The target is Gp35 from unclassified Caudoviricetes: MPRKSEGAGSKLPPFFDRQKFLHQTRNMTQMEVAEVIGKSQSYISYIKSGKVEILTNDVTPLINQGFGRAEDYINEKYL

The starting binder is a nanobody, numbered sequentially along its chain: EVQLVESGGGVVQPGGSLRLSCVASRIISGLGAMAWYRQTPGNQRDWLATILRSGNTNYADSVKGRFTVSRDNAKNTVYLQMNSLRPEDTALYYCRDVVKNYWGQGTLVTVSS

Co-folded model of the target and the binder:
Amino acid sequence: MPRKSEGAGSKLPPFFDRQKFLHQTRNMTQMEVAEVIGKSQSYISYIKSGKVEILTNDVTPLINQGFGRAEDYINEKYL
Amino acid sequence: EVQLVESGGGVVQPGGSLRLSCVASRIISGLGAMAWYRQTPGNQRDWLATILRSGNTNYADSVKGRFTVSRDNAKNTVYLQMNSLRPEDTALYYCRDVVKNYWGQGTLVTVSS
Repeated sequence: MPRKSEGAGSKLPPFFDRQKFLHQTRNMTQMEVAEVIGKSQSYISYIKSGKVEILTNDVTPLINQGFGRAEDYINEKYL
Repeated sequence: EVQLVESGGGVVQPGGSLRLSCVASRIISGLGAMAWYRQTPGNQRDWLATILRSGNTNYADSVKGRFTVSRDNAKNTVYLQMNSLRPEDTALYYCRDVVKNYWGQGTLVTVSS
């Protein structure tokens, strides 16, 4: 499977849902989210704006620190 | 680079309380997200609690209501207040710097009658 790096709209919906991600991190600052997932604050901004697709490596650290479970991030189409 | 030292472990009877401390050194910009874990022989480290830079906290279900994590940023210290201790809480307790993924050496808690 190709990595989601094409830049244009994908044929399939993303595996992780952006709005669910924002909900699960709603009580965290952008810096705190970046710290927990091991990314930059600009990466979090790109998630918020939809410029990057949310990956397993972005979600797993949040789950590991008690911010939701896997199903709380997954696009409803895949549940 | 951060160095973490846990302390406050010991032997306590069931129903008792202990307060663990985790002191961080060589911190220039203060502590970010910090977490407590515990480990029994032959098992993986179990996550217990996380405290964010803001002071916001999350807990594992197994300790919720009994354990409280807190921080004192002026002292670069994180605490774990453990109440209503049970024999199954016997373990080696670790603090972790979540951002840098550094671990302390652990402090032993034994809950035994």

All structures and changes in binding described here are computed predictions, not measurements.

The first variant combines T50H in CDR2 with V98I in CDR3. Both original residues rest against target Gln65, and Thr50 also hydrogen-bonds to it. By the score, the variant is far inferior to the starting design, which remains the parent. No reliable pose is found. The larger side chains may crowd Gln65, although their effects cannot be separated.

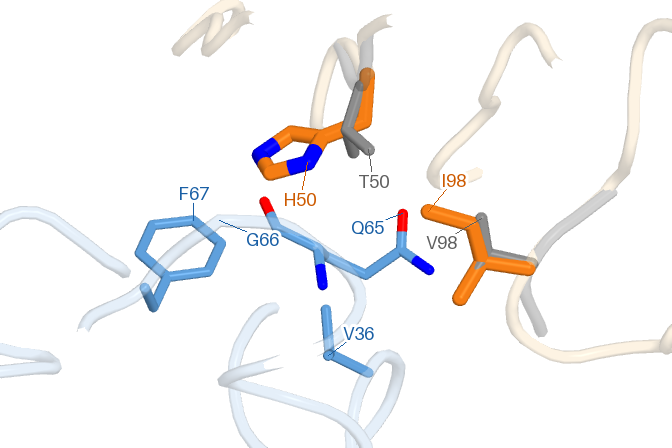
T50H and V98I are overlaid on the parent's pose near target Val36, Gln65, Gly66 and Phe67, with old side chains gray, new ones orange and target residues blue. Dashes in these pictures mark polar contacts in a single prediction; some don't hold up in repeat predictions, and the text doesn't count them.

R96K replaces a CDR3 arginine that only grazes target Gln65. This variant is far superior by the score and becomes the parent. Lys96 makes no persistent contact with the target, so the contacts do not explain the gain.

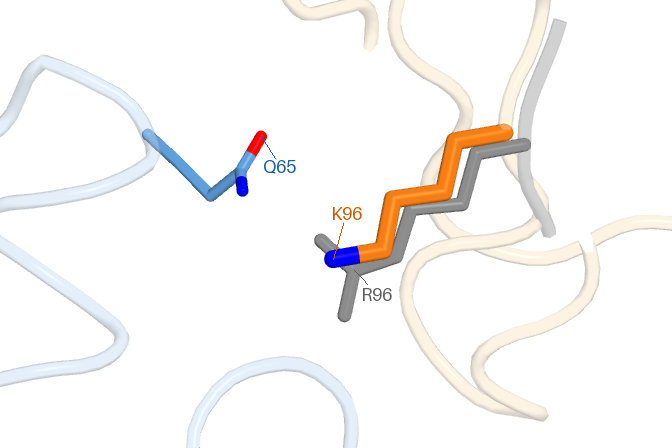
R96K is shown beside target Gln65.

L52P and N56L alter CDR2, where Leu52 lies against target Met28, Glu32 and Phe67, and Asn56 hydrogen-bonds to the backbone of target Asn27. The pair is far inferior to the parent by the score. The binder cannot be placed with confidence. Proline may distort the loop, and a leucine side chain cannot supply asparagine's hydrogen bond.

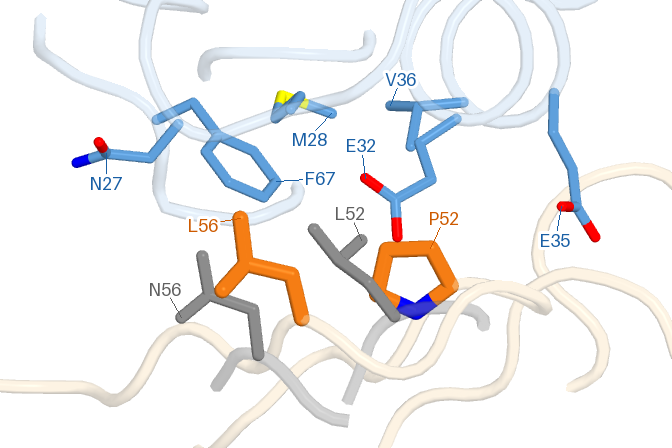
L52P and N56L appear with target Asn27, Met28, Glu32 and Phe67.

L52E changes the same leucine, while N58D replaces a CDR2 asparagine that hydrogen-bonds to the target backbone at Gln65 and Gly66 and touches Gly66 and Phe67. The result is far inferior by the score, and no dependable pose emerges. Two added negative charges probably suit neither the nonpolar target patch nor the neighboring acidic Glu32.

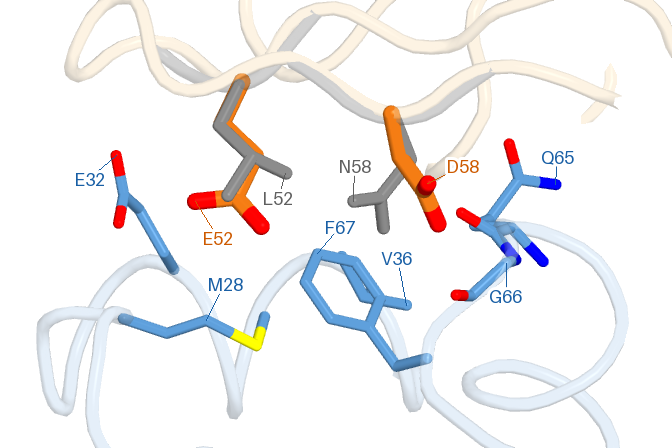
L52E and N58D are overlaid on the parent's pose near target Met28, Glu32, Gln65, Gly66 and Phe67.

A33V enlarges a CDR1 alanine that brushes target Glu35 and Val36, and V99A trims a CDR3 valine lying against Glu35. Superior by the score, this variant becomes the parent, retaining R96K. Binder Val33 now fits against target Glu32, Glu35 and Val36 and makes a backbone hydrogen bond to Glu35, which Ala99 still touches. Binder Thr50 gains a hydrogen bond to the backbone of target Gln65, and binder Arg53 settles against Glu35. Fuller coverage of the target helix may explain the gain, though neither substitution is tested alone.

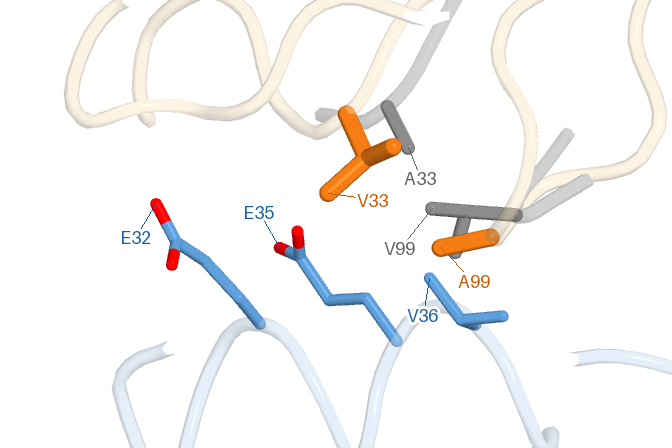
A33V and V99A are shown with target Glu32, Glu35 and Val36.

T50M and R53K come together in CDR2. Thr50 hydrogen-bonds to the side chain and backbone of target Gln65, while Arg53 lies along target Met31, Glu32 and Glu35, with a backbone hydrogen bond to Glu32 and a salt bridge to Glu35. The variant proves far inferior by the score. It adopts a different pose, with binder Met50 against target Glu32 and Glu35 and binder Lys53 at target Gln65. This exchange of partners suggests that one or both original residues help orient the binder.

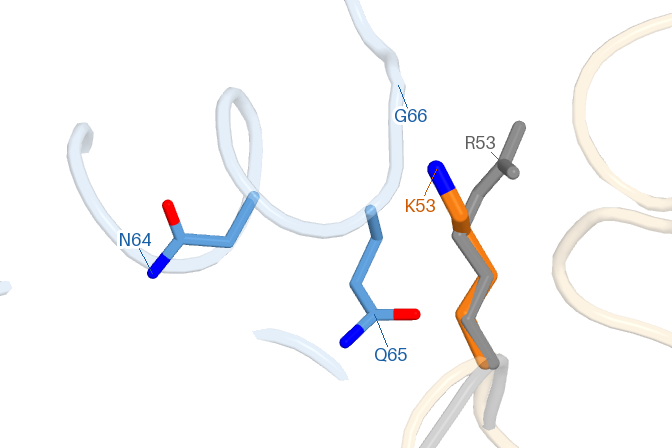
R53K is shown near target Asn64, Gln65 and Gly66, with the parent overlaid on the new pose.

T50P and N58L replace the binder threonine that hydrogen-bonds to target Gln65 and the asparagine that bonds to the target backbone at Gln65 and Gly66. By the score, this combination is far inferior. Both new residues touch target Phe67, and Leu58 also meets Gly66, but neither keeps the hydrogen bonds. Binder Ser54 and Asn56 also lose bonds, to target Glu32 and Asn27, although framework Trp47 gains one to Gln65. Nonpolar contact seems a poor replacement for this polar network.

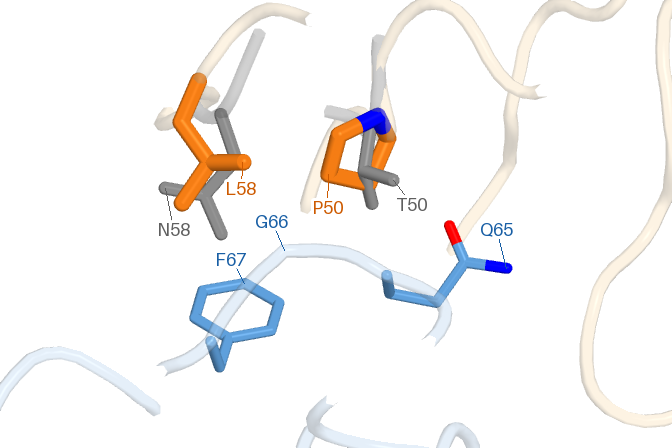
N58L and T50P appear beside target Gln65, Gly66 and Phe67.

T57A changes a CDR2 residue with no lasting target contact, and V98F enlarges the CDR3 valine next to target Gln65. The variant is superior by the score, and both substitutions are carried forward. Phe98 spans target Glu35 and Gln65, while Ala57 stays out of steady contact. Binder Trp47 gains a hydrogen bond to Gln65 and binder Arg53 a salt bridge to target Glu32, though some contacts lapse, including the bond from Thr50 to the target backbone. The ring's longer reach is a plausible cause, but it is not isolated from T57A.

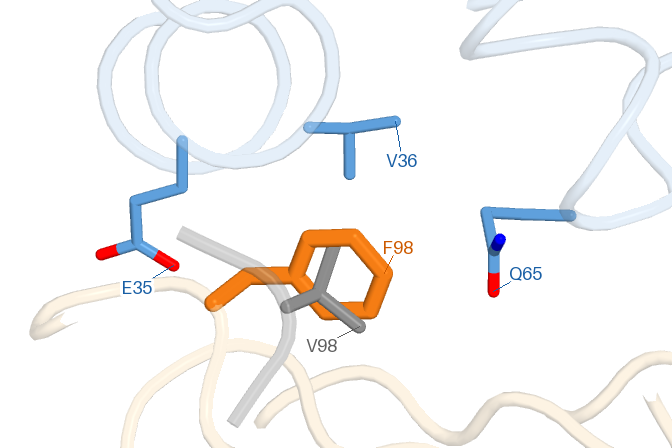
V98F is shown with target Glu35, Val36 and Gln65.

L52Y puts an aromatic ring in place of the binder leucine that meets target Met28, Glu32 and Phe67. This single substitution is far inferior to the parent by the score. Tyr52 reaches the same residues, but binder Asn58 loses its hold on target Gly66, and binder Thr50 no longer nestles against target Gln65. The bulkier ring probably disturbs the fit of its CDR2 neighbors.

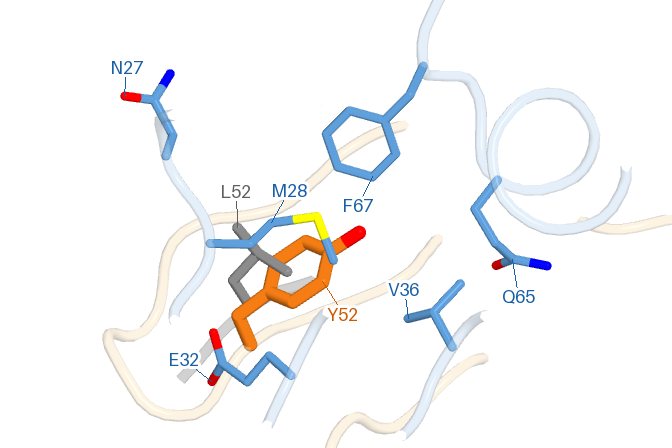
L52Y appears among target Asn27, Met28, Glu32, Val36, Gln65 and Phe67.

V33E replaces the CDR1 valine that touches target Glu32 and Val36 and makes a backbone hydrogen bond to Glu35. The variant is far inferior by the score and has no trustworthy pose. Repulsion between the new carboxylate and the two target glutamates is a likely reason.

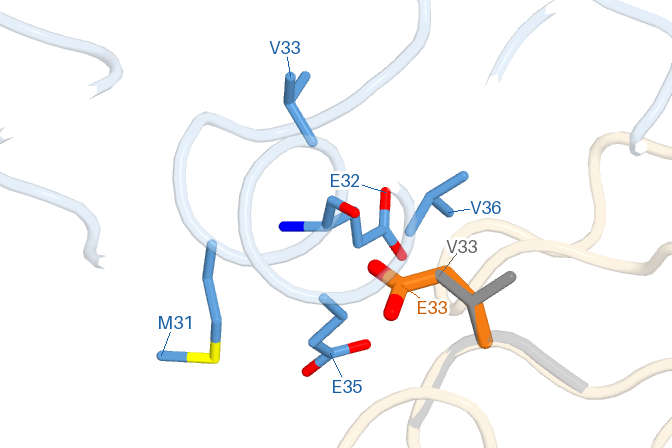
Binder V33E is overlaid on the parent's pose near the target's Met31, Glu32, Val33, Glu35 and Val36.

L52T shortens the binder leucine on target Met28, Glu32 and Phe67, while F98Y adds a hydroxyl to the ring on target Glu35 and Gln65. Together they are far inferior by the score. Thr52 retains only Phe67, whereas Tyr98 keeps both partners and adds a hydrogen bond to Gln65. Lost packing at position 52 is therefore the likelier cause.

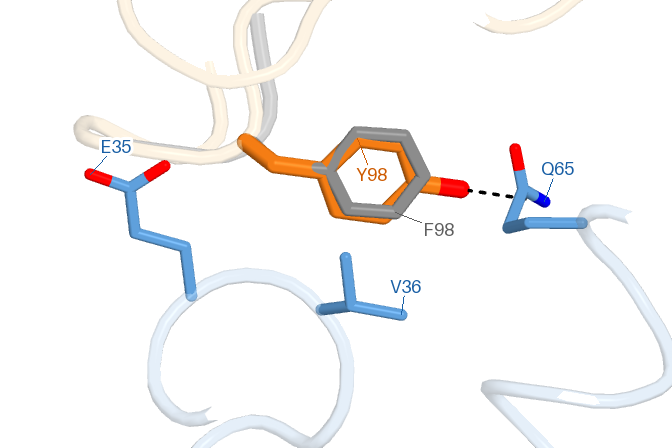
F98Y is shown beside target Glu35, Val36 and Gln65.

R53Y replaces the binder arginine that forms salt bridges with target Glu32 and Glu35, and A99G removes the methyl group resting on Glu35. By the score, the variant is inferior. Tyr53 keeps only the backbone hydrogen bond to Glu32, and Gly99 scarcely reaches Glu35. Lost charge pairing and reduced packing may both contribute.

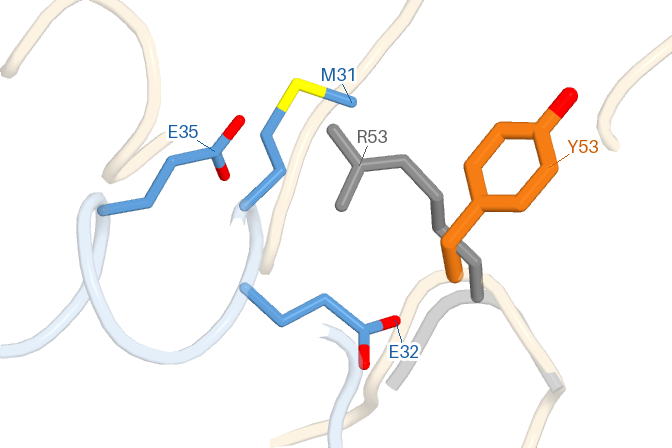
R53Y appears with target Met31, Glu32 and Glu35.

N56S shortens a binder residue that now only skims target Asn27, and F98D exchanges the ring on target Glu35 and Gln65 for an acid. This pair is inferior by the score. Ser56 has no stable contact, while Asp98 touches Glu35 and hydrogen-bonds to Gln65. Framework Tyr37 and Trp47 lose their bonds to Gln65, and binder Arg53 loses its salt bridge to target Glu32. A small acid beside Glu35 may unsettle the surrounding network.

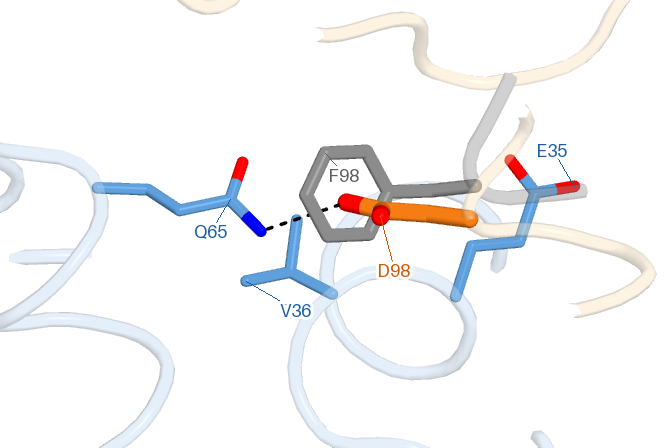
F98D is shown with target Glu35, Val36 and Gln65.

V33P and A35I alter CDR1, where Val33 sits on target Glu32 and Val36 with a backbone hydrogen bond to Glu35, and binder Ala35 lightly contacts target Gln65. The outcome is far inferior by the score, with no convincing pose. Proline lacks the backbone amide hydrogen that may be needed at position 33, and isoleucine may crowd Gln65.

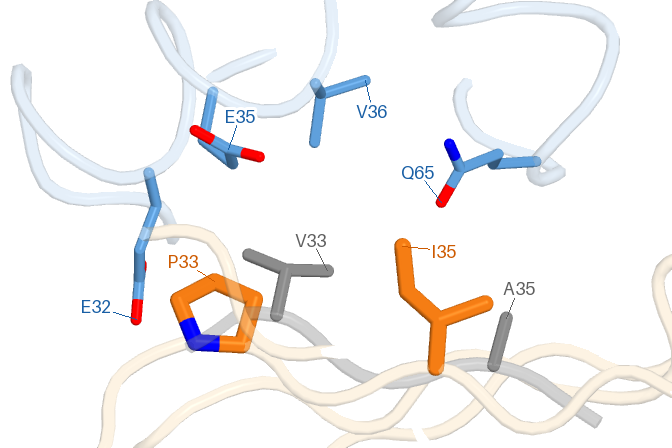
V33P and A35I appear near target Glu32, Glu35, Val36 and Gln65.

R53K is paired with F98Y, changing the binder arginine that bridges target Glu32 and Glu35 and the phenylalanine against target Glu35 and Gln65. The variant is inferior to the parent by the score. Tyr98 again adds a hydrogen bond to Gln65, but Lys53 holds only the backbone bond to Glu32. Positive charge alone seems insufficient, perhaps because arginine's longer reach and broad guanidinium group are needed to engage both glutamates.

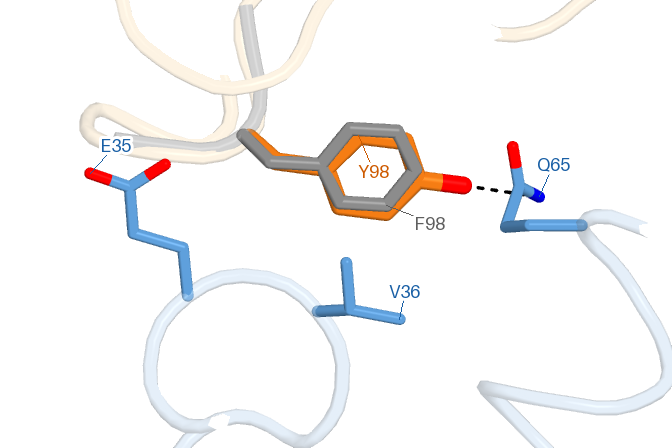
F98Y is drawn with target Glu35, Val36 and Gln65.

L52M and N58D replace the binder leucine on target Met28, Glu32 and Phe67 and the asparagine bonded to the target backbone at Gln65 and Gly66. Far inferior by the score, the variant yields no reliable pose. Aspartate cannot donate hydrogen bonds to backbone carbonyls, and flexible methionine may fit less snugly than leucine. Either could be responsible.

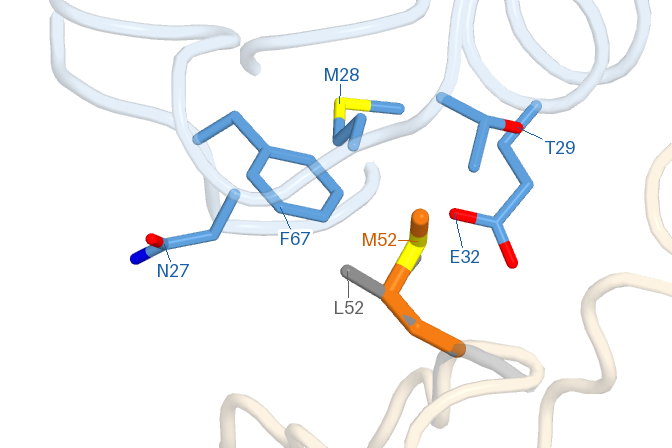
L52M is overlaid on the parent's pose near target Asn27, Met28, Thr29, Glu32 and Phe67.

N56S and F98Y change the binder asparagine that grazes target Asn27 and the ring against target Glu35 and Gln65. By the score, the variant is about equal to the parent, which is retained. Ser56 has no lasting contact, and Tyr98 preserves the packing while hydrogen-bonding to Gln65. Since the F98D variant also carries N56S, tyrosine is favored over aspartate here. The result also suggests that L52T and R53K account for the losses in the other F98Y variants.

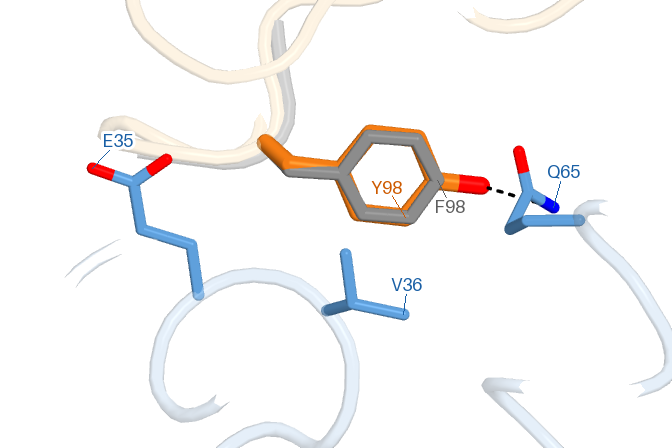
F98Y appears next to target Glu35, Val36 and Gln65.

The best design carries A33V, T57A, R96K, V98F and V99A, has a confidently predicted interface, and is far superior to the start by the score: EVQLVESGGGVVQPGGSLRLSCVASRIISGLGVMAWYRQTPGNQRDWLATILRSGNANYADSVKGRFTVSRDNAKNTVYLQMNSLRPEDTALYYCKDFAKNYWGQGTLVTVSS

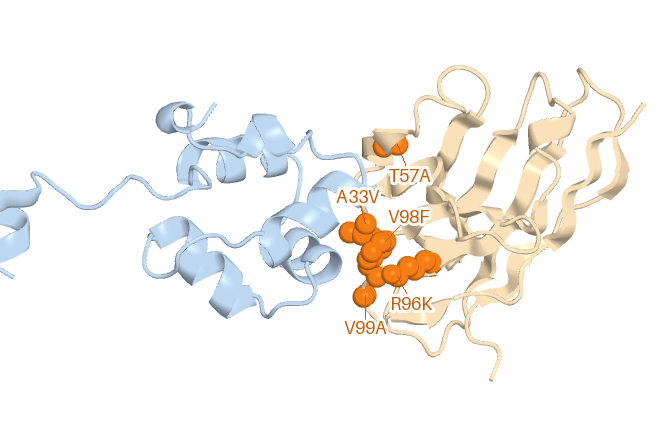
The final complex is shown with the target pale blue, the binder pale orange and the side chains that differ from the start as orange spheres.

The predictions favor a binder that engages both the acidic target helix bearing Glu32, Glu35 and Val36 and the target stretch from Gln65 to Phe67. Against the helix, they favor a compact nonpolar valine at binder position 33, alanine at 99 alongside it, and arginine at 53 to pair with both glutamates. Around Gln65 and Gly66, the modelled interface rests on hydrogen bonds from binder Tyr37, Trp47, Thr50 and Asn58, though the two framework residues are never varied.

Two binder positions span these regions. Leucine is preferred at 52, against target Met28, Glu32 and Phe67, and every variant replacing it is far inferior by the score. Position 98 suits an aromatic ring, with no evident advantage from a hydroxyl. Lysine is strongly favored over arginine at 96 despite lacking steady target contact, and position 56 appears to tolerate serine.

The predictions disfavor glutamate at binder position 33 and tyrosine at 52. With less certainty, because the substitutions come in pairs, they also disfavor acids at 52, 58 or 98, proline at 33, 50 or 52, lysine or tyrosine at 53, and loss of the hydrogen-bonding side chains of Thr50 and Asn58.